Biochemist: A glutamate on a helix stands out at this site, in the DNA-binding domain of a bacterial methylated-DNA-[protein]-cysteine S-methyltransferase domain-containing protein.

The target sequence is: MKTFQKIYEIVSHIPKGKVLTYKKVAELAGTKNARIVGFAMHSNKDTKLVPCHRVVGSTGKLIGYARGGIQRKKEILEKEGVYFLDNQTVDLSKSLFTSDFSIL

The starting nanobody is: AVQLQASGGGFVQPGGSLRLSCAASGFTYPIAFMGWFRQAPGKEREFVSSIMGITKWTNYADSVKGRFTISRDNSKNTVYLQMNSLRAEDTATYYCAKRQKGPNGEWTMYWGQGTQVTVSS

Folding the sequences together gives this model.
């Protein structure tokens, strides 16, 4: 489905040290259904191309990660330079990706 | 190998228009975008515009916003740059570029040969 392809393209452009929310990815992909983003992330076969760990809940909360759970997701994000407010919540004021996707 | 063939450059008066084309050959990777850079003599190559392959989102350097429009025809693997209201400072060699994410998640850049745009009265 073209919607999954759009989601994968959007997520592939999230740089290290930054995140997007499920809701924002859905909006960028032209859908109101944020659950489809979750399904797309769960279906992702190539995390090197599509860094699904960089997608978080609307408050920055880590919701899930098929490749080792929330603790693994946090570890990866911290190594990439993402800032956290607490053990499971990303500081969106510092780590939310807000730049143009076409840079670089 | 990936090949990028740019065309459409030329001489034009200030205020005029030109349309650049860039045809890509080789394997189209879904997570790829194409765009244009330019380089005037004695200056560094600078970003002009880009377009994503699937979402078709566009971006523009501030110096060209409102004057240039990028578009993409995926059936022809071709991107276009419509340049309106041209100014002398737009004089440069324009390079088509394709950025494709590699197997390790790193971006790889491919360049075409340039096409000359000269804006002079």
């Amino acid at each position: 489905m073209k919607t999954f392809q759009k989601i994968y393209e959007i997520v592939s452009h999230i740089p290290k040290g930054k995140v997007l929310t499920y809701k924002k990815v859905a909006e960028l992909a032209g859908t109101k259904n944020a659950r489809i983003v979750g399904f797309a992330m769960h279906s992702n076969k190539d995390t090197k191309l599509v860094p699904c760990h960089r997608v978080v809940g609307s408050t920055g909360k880590l919701i899930g990660y098929a490749r080792g759970g929330i603790q693994r997701k946090k570890e990866i994000l911290e190594k990439e330079g993402v800032y956290f407010l607490d053990n499971q919540t990303v500081d969106l004021s510092k780590s939310l990706f807000t730049s143009d996707f076409s840079i670089l | 190998a990936v090949q990028l063939q740019a065309s459409g450059g030329g001489f034009v008066q200030p205020g005029g228009s030109l349309r650049l084309s860039c045809a890509a050959s080789g394997f189209t990777y879904p997570i790829a975008f194409m765009g244009w850079f330019r380089q005037a003599p004695g200056k560094e190559r600078e970003f002009v515009s880009s377009i994503m392959g699937i979402t078709k989102w566009t971006n523009y350097a501030d110096s060209v916003k409102g004057r240039f429009t990028i578009s993409r025809d995926n059936s022809k693997n071709t991107v276009y740059l419509q340049m309106n209201s041209l100014r002398a400072e737009d004089t440069a060699t324009y390079y088509c570029a394709k950025r494709q994410k590699g197997p390790n998640g790193e971006w790889t850049m491919y360049w075409g040969q340039g096409t000359q745009v000269t804006v002079s009265s």

How do they meet?

Structural biologist: The structures and binding effects I describe all come from a prediction model, with no laboratory measurement behind them. Numbering each chain sequentially, without an antibody scheme, that glutamate is target E9. It hydrogen-bonds to the backbone of G53, I54 and T55 in the binder's CDR2 loop, while CDR1 and CDR3 touch target S12, H13, L49 and L104. Each round is compared with the parent sequence, the best design so far.

Biochemist: Which way does affinity move with G53→Q + K101→E?

Structural biologist: G53 bonds to target E9, while K101, in CDR3, hydrogen-bonds to the backbone of target S12 and L49 and rests against L49. Predicted affinity moves downward, and no reliable pose emerges. Glutamate cannot donate lysine's hydrogen bonds, and glutamine may crowd CDR2, so either could be responsible.

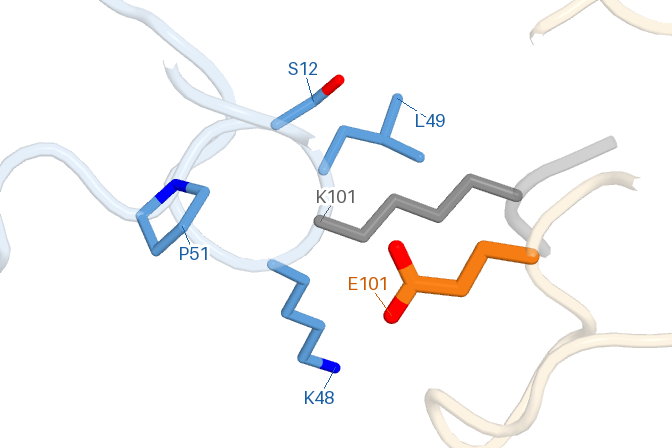
Binder K101→E overlaid on the parent pose, with the old side chain gray, the new one orange, and target S12, K48, L49 and P51 blue. These views use one predicted model apiece and draw its polar contacts as dashes; the text goes by what most predictions agree on, which may be fewer bonds.

Biochemist: Before I order S50→L + K101→V, does it hurt binding?

Structural biologist: S50, in CDR2, has no steady partner, while K101 has those backbone bonds. Yes, predicted binding suffers, leaving the placement uncertain. Valine lacks lysine's reach and amino group, though the leucine may contribute too.

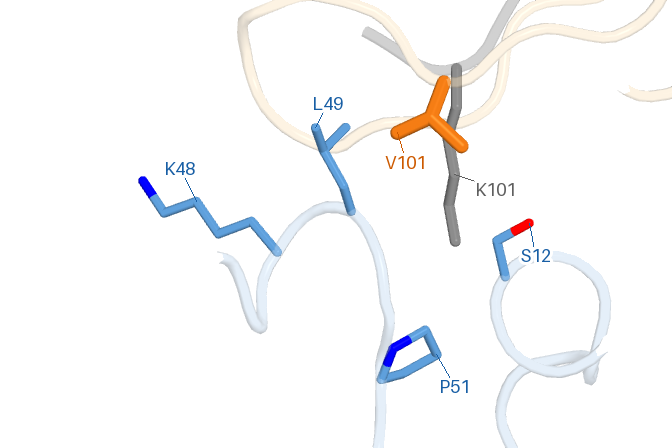
Binder K101→V beside target S12, K48, L49 and P51.

Biochemist: True or false: T55→W boosts affinity.

Structural biologist: T55 touches target K6 and I10 and bonds to E9 through both backbone and hydroxyl. False; computed affinity drops, with no dependable pose. Tryptophan removes the hydroxyl and is probably too bulky against this helix.

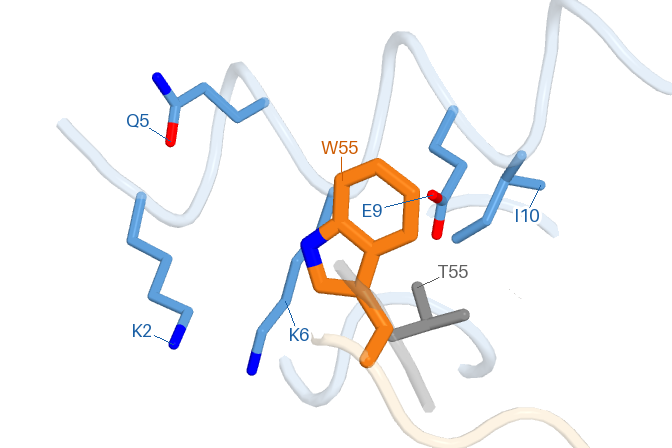
Binder T55→W overlaid on the parent pose, near target K6, E9 and I10.

Biochemist: Is T55→Y + W57→L an improvement?

Structural biologist: T55 holds target E9, and its CDR2 neighbor W57 lies against target L28 and F101. No, a predicted regression, without a clear binding mode. Tyrosine may not fit threonine's space, and leucine offers less surface, but their effects cannot be separated.

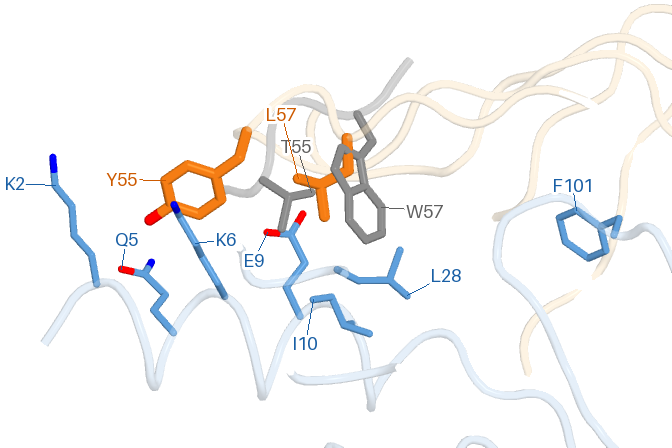
Binder T55→Y + W57→L near target K6, E9, L28 and F101.

Biochemist: Where does G105→P take affinity?

Structural biologist: G105, in CDR3, only grazes target K48. Downward, in the prediction, and the binder has no settled position. So faint a contact explains little; proline may restrict a backbone shape that glycine allows.

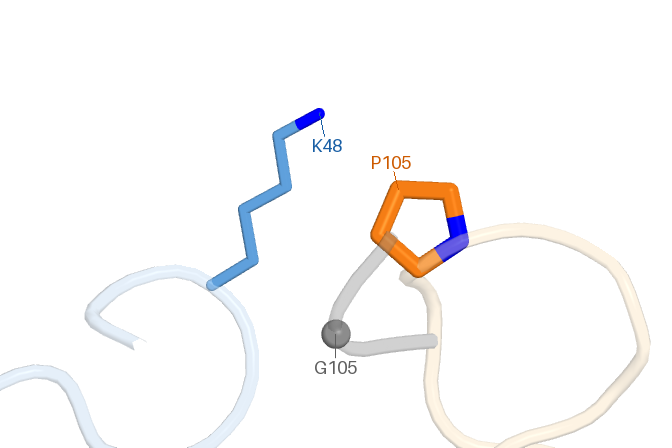
Binder G105→P beside target K48.

Biochemist: Would ordering M52→A + W57→Y cost me binding?

Structural biologist: M52, in CDR2, nestles among target E9, H13 and F101, and W57 covers target L28 and F101. Yes, modelled binding weakens, and no pose is convincing. Shrinking both side chains plausibly leaves gaps around that phenylalanine.

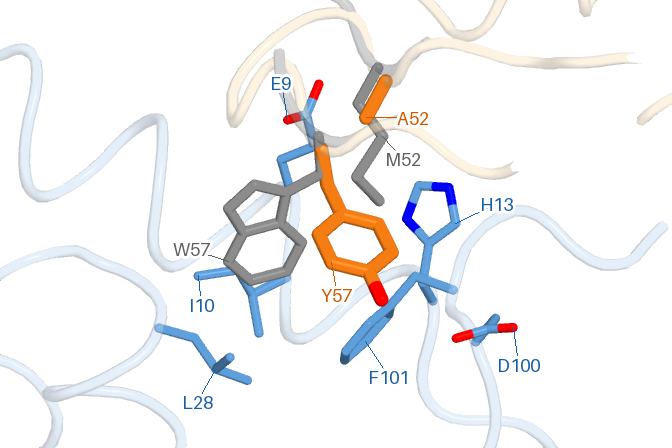
Binder M52→A + W57→Y overlaid on the parent pose, near target E9, H13, L28 and F101.

Biochemist: True or false: W57→R alone raises affinity.

Structural biologist: It replaces the ring lying on target L28 and F101. False; predicted affinity falls, with no trustworthy contacts to inspect. In this parent sequence, arginine apparently fails to compensate for the lost aromatic packing.

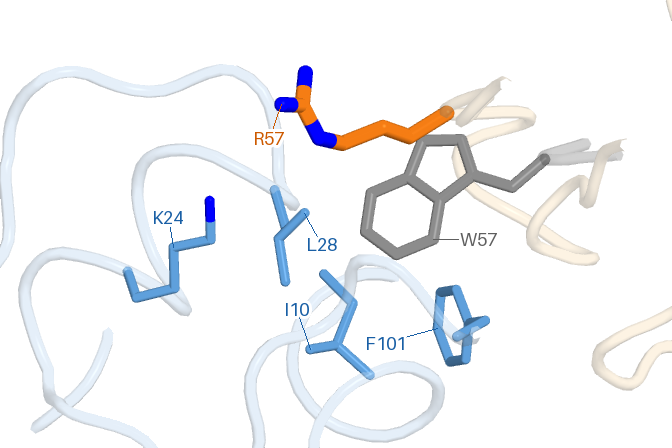
Binder W57→R near target I10, K24, L28 and F101.

Biochemist: Does R99→I improve binding?

Structural biologist: R99, in CDR3, leans on L104, the target's terminal residue. No, the model gives a regression and an uncertain pose. Although its partner is a leucine, this position may need length or charge that a short, branched hydrophobe lacks.

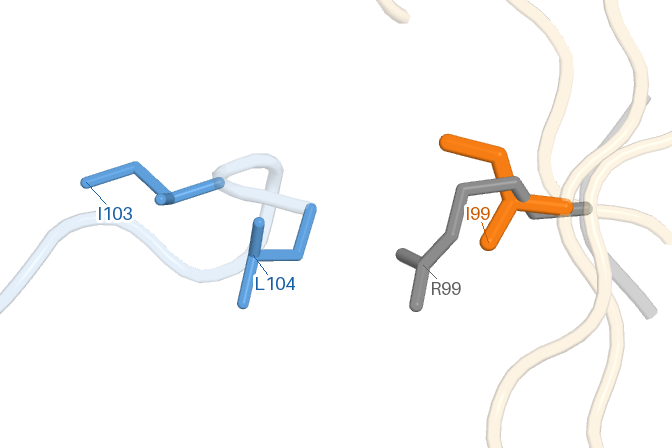
Binder R99→I overlaid on the parent pose, beside target I103 and L104.

Biochemist: Which direction does M52→P send affinity?

Structural biologist: The methionine fills space between target E9, H13 and F101. Computed affinity goes down, and the docking is unresolved. Proline probably sacrifices that packing and may distort the adjoining stretch that holds E9. The starting design remains the parent sequence.

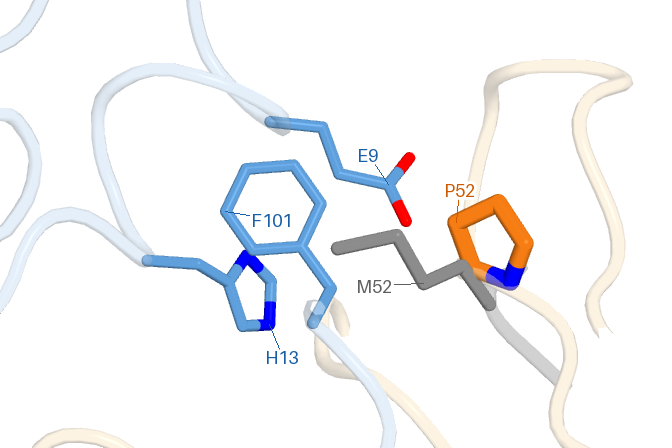
Binder M52→P near target E9, H13 and F101.

Biochemist: Before F33→I goes on the order sheet, does it hurt?

Structural biologist: F33, in CDR1, contacts target H13 and L104. No, it is predicted to help. Isoleucine touches target I103 instead, so a smaller side chain may accommodate the target's tail better. This substitution joins the parent sequence.

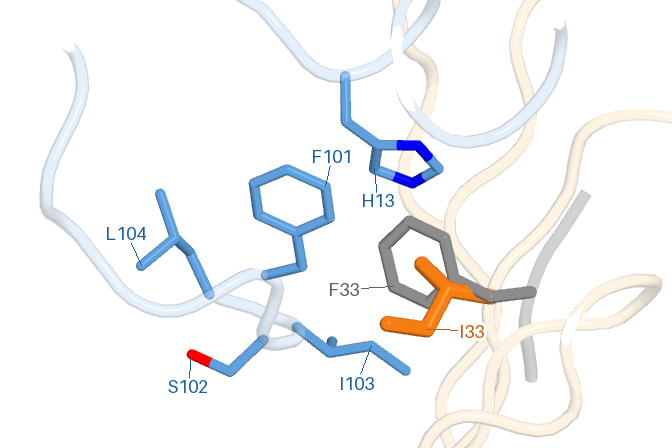
Binder F33→I near target H13, S102, I103 and L104.

Biochemist: True or false: adding W57→R + M109→T boosts affinity.

Structural biologist: W57 still meets target L28 and F101, and M109, in CDR3, now touches target L104. True, predicted affinity rises greatly. R57 keeps only L28, and T109 has no steady contact. Elsewhere, binder I31 gains target E9 and L49, and binder N59 gains target D100, suggesting that the interface resettles. Since W57→R alone is unfavorable in the starting design, the gain may depend on T109, the I33 background or the combination. Both substitutions carry forward.

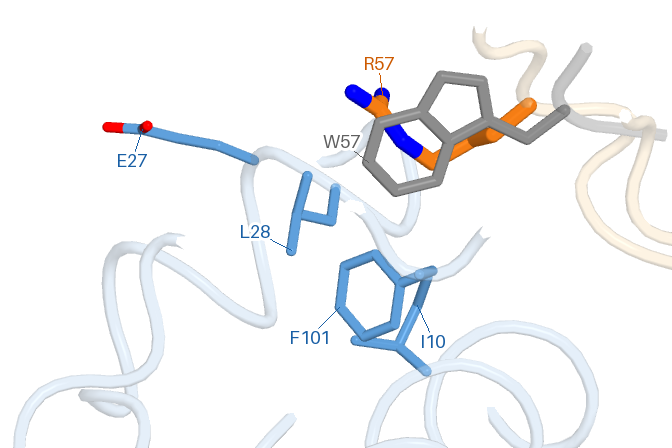
Binder W57→R near target I10, E27, L28 and F101.

Biochemist: Does N59→H + K101→I improve on that parent sequence?

Structural biologist: N59, in CDR2, hydrogen-bonds to target D100 and touches S102; K101 still bonds to the target backbone. No, a large predicted regression. H59 keeps only target S102, and I101 touches target L49 without hydrogen bonds. Binder I31 loses target S12, while I33 gains target H13. Losing polar anchors at both positions is the likely cost.

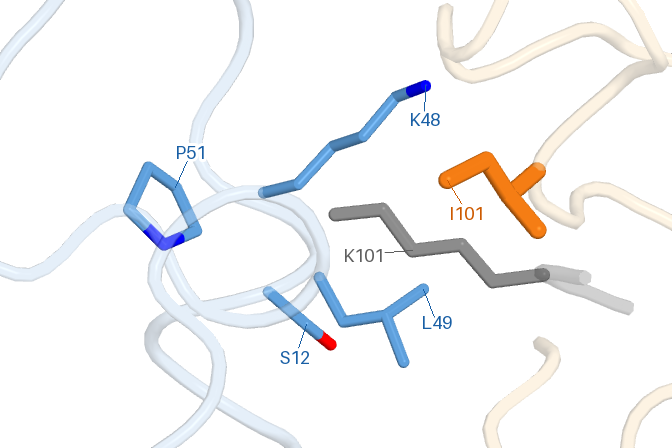
Binder K101→I beside target S12, K48, L49 and P51.

Biochemist: Which way does affinity go with I31→L?

Structural biologist: I31, in CDR1, sits against target E9, S12 and L49. Downward, by the prediction. Leucine retains only E9. As the two are isomers, the position of the branch seems to matter here.

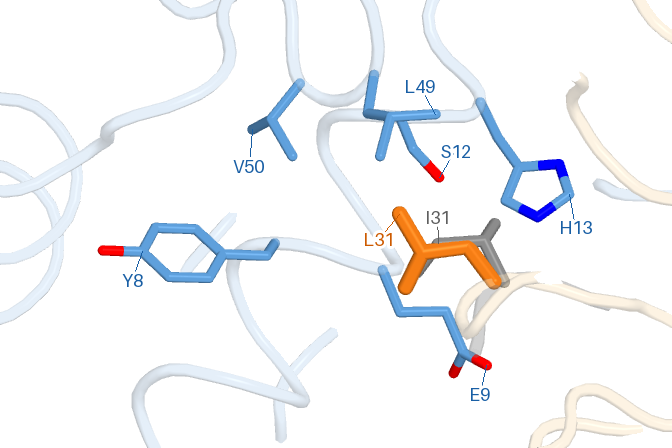
Binder I31→L near target E9, S12, H13 and L49.

Biochemist: If I order N104→D, does binding suffer?

Structural biologist: Binder N104, in CDR3, just brushes target K48. No, it is essentially neutral in the model. Aspartate makes equally faint contact, so the opposite charges apparently form no useful salt bridge. The parent sequence keeps asparagine.

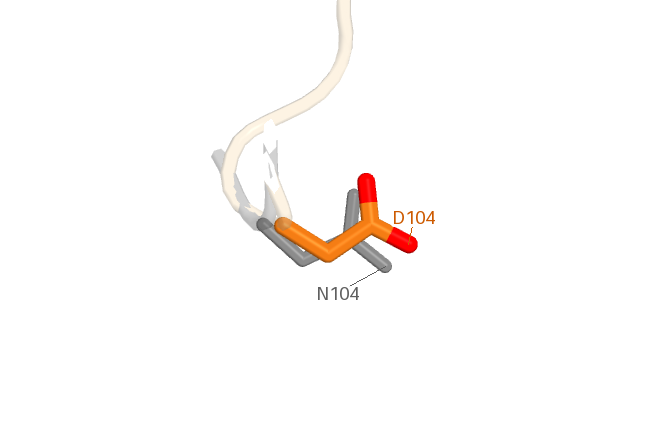
Binder N104→D, with no target residue close enough to draw.

Biochemist: True or false: I31→L + S50→D increases affinity.

Structural biologist: I31 spans target E9, S12 and L49, and S50 now rests against target S102. False; computed affinity falls sharply, with no credible pose. The drop exceeds that for leucine alone, suggesting that aspartate adds harm, perhaps by burying a charge.

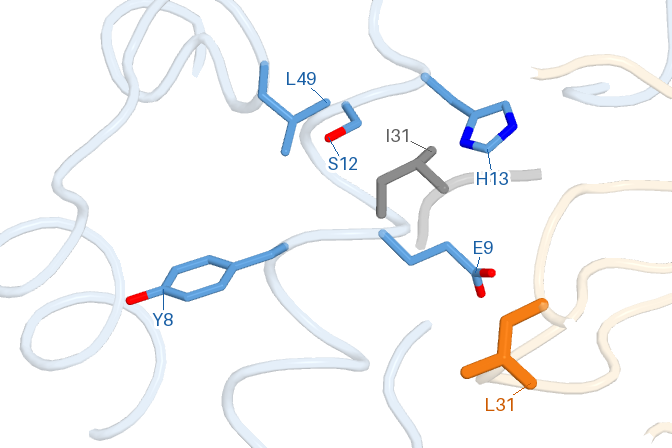
Binder I31→L overlaid on the parent pose, near target E9, S12 and L49.

Biochemist: Is R99→V an improvement?

Structural biologist: R99 still lies against target L104. No, predicted binding is far worse, and the placement is unreliable. As with isoleucine, a short, branched side chain probably cannot supply arginine's reach or charge.

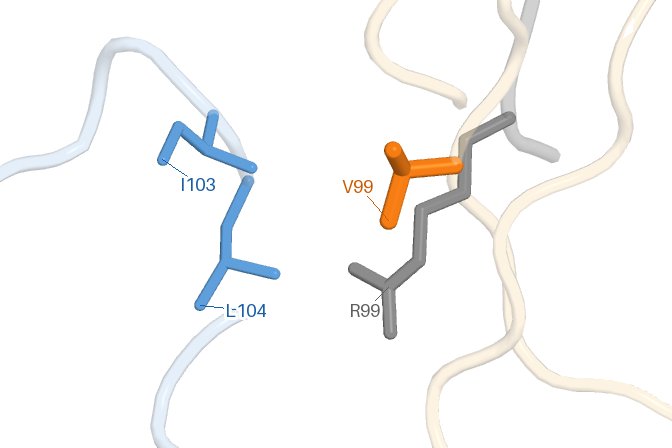
Binder R99→V beside target I103 and L104.

Biochemist: Where does affinity move with I33→L + M52→Y?

Structural biologist: In this parent sequence, I33 touches target S102, and M52 fits among target E9, I10, H13 and F101. Steeply downward, the model says, with no well-defined complex. A rigid tyrosine may not fit where flexible methionine does, although the leucine could share the blame.

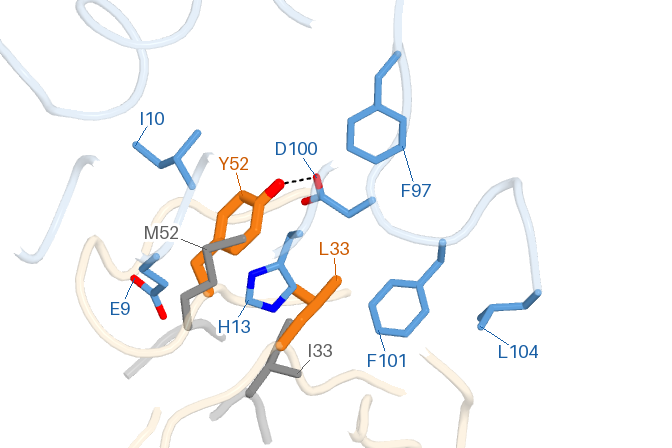
Binder I33→L + M52→Y near target E9, I10, H13 and F101.

Biochemist: Before I order G105→A, does it hurt binding?

Structural biologist: That glycine still only skims target K48. Yes, predicted binding suffers badly. Alanine has no steady contact, binder K101 loses its bonds to target S12 and L49, and binder N59 loses its packing against target D100. Binder I31 and I33 gain target H13, and I33 also reaches target F101. Together with proline, this suggests that glycine permits a CDR3 shape that positions the lysine.

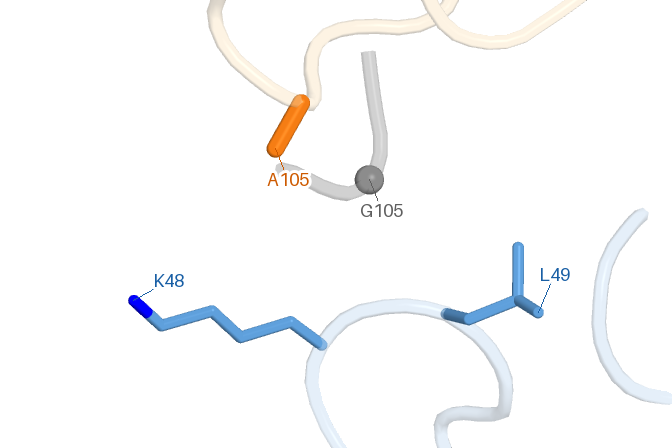
Binder G105→A near target K48 and L49.

Biochemist: True or false: S50→G boosts affinity.

Structural biologist: The serine touches target S102. False; predicted affinity stays level. Glycine gives up that contact, which therefore seems dispensable. The parent sequence keeps serine.

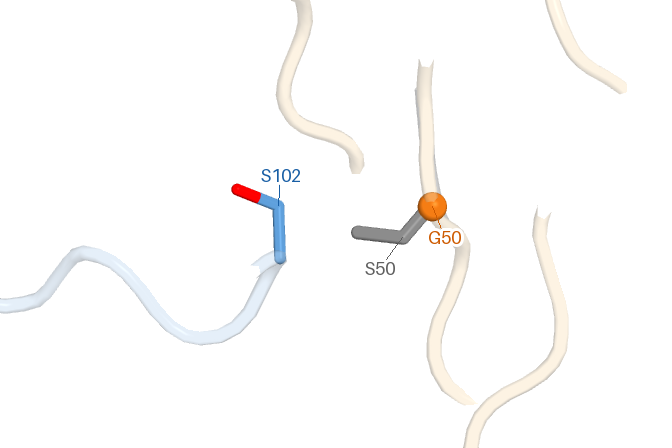
Binder S50→G beside target S102.

Biochemist: Which design is best overall?

Structural biologist: The one carrying F33→I + W57→R + M109→T. Its predicted binding is far better than the starting design's, with moderate confidence in the modelled interface.

Its sequence is: AVQLQASGGGFVQPGGSLRLSCAASGFTYPIAIMGWFRQAPGKEREFVSSIMGITKRTNYADSVKGRFTISRDNSKNTVYLQMNSLRAEDTATYYCAKRQKGPNGEWTTYWGQGTQVTVSS

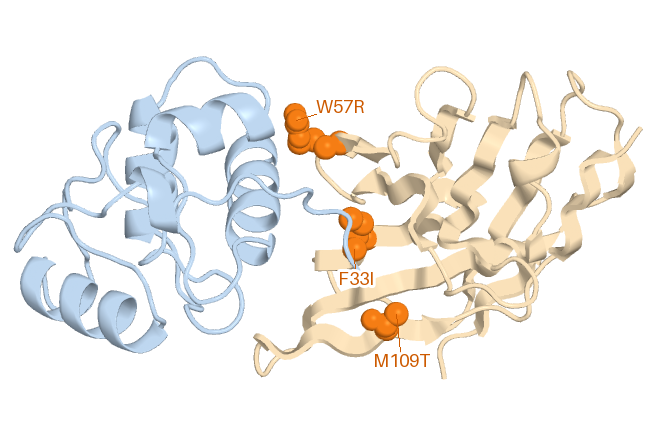
The whole final complex, with the target pale blue, the binder pale orange, and side chains that differ from the start as orange spheres.

Biochemist: So what does this target want from a binder?

Structural biologist: The predictions favor a CDR2 backbone that hydrogen-bonds to target E9 from positions 53 to 55, with a small hydroxyl-bearing threonine at 55 and a flexible methionine at 52. They also favor isoleucine's branching at binder 31, a long arginine at 99 against target L104, and lysine at 101 reaching the backbone of target S12 and L49, apparently supported by glycine at 105. Binder N59 adds a bond to target D100, though the evidence for both N59 and K101 comes from paired substitutions.

Along the target's tail, where the binder's framework F37 and F47 also rest, isoleucine is preferred to phenylalanine at binder 33. R57 with T109 is favored in that background, and is best kept as a set.

The predictions argue against large aromatics at binder 55, proline at 52, short branched residues at 99, replacements that remove the hydrogen-bond donor at 101, and even alanine at 105. Glycine at 50 and aspartate at 104 are tolerated without gain, while aspartate at 50 looks risky.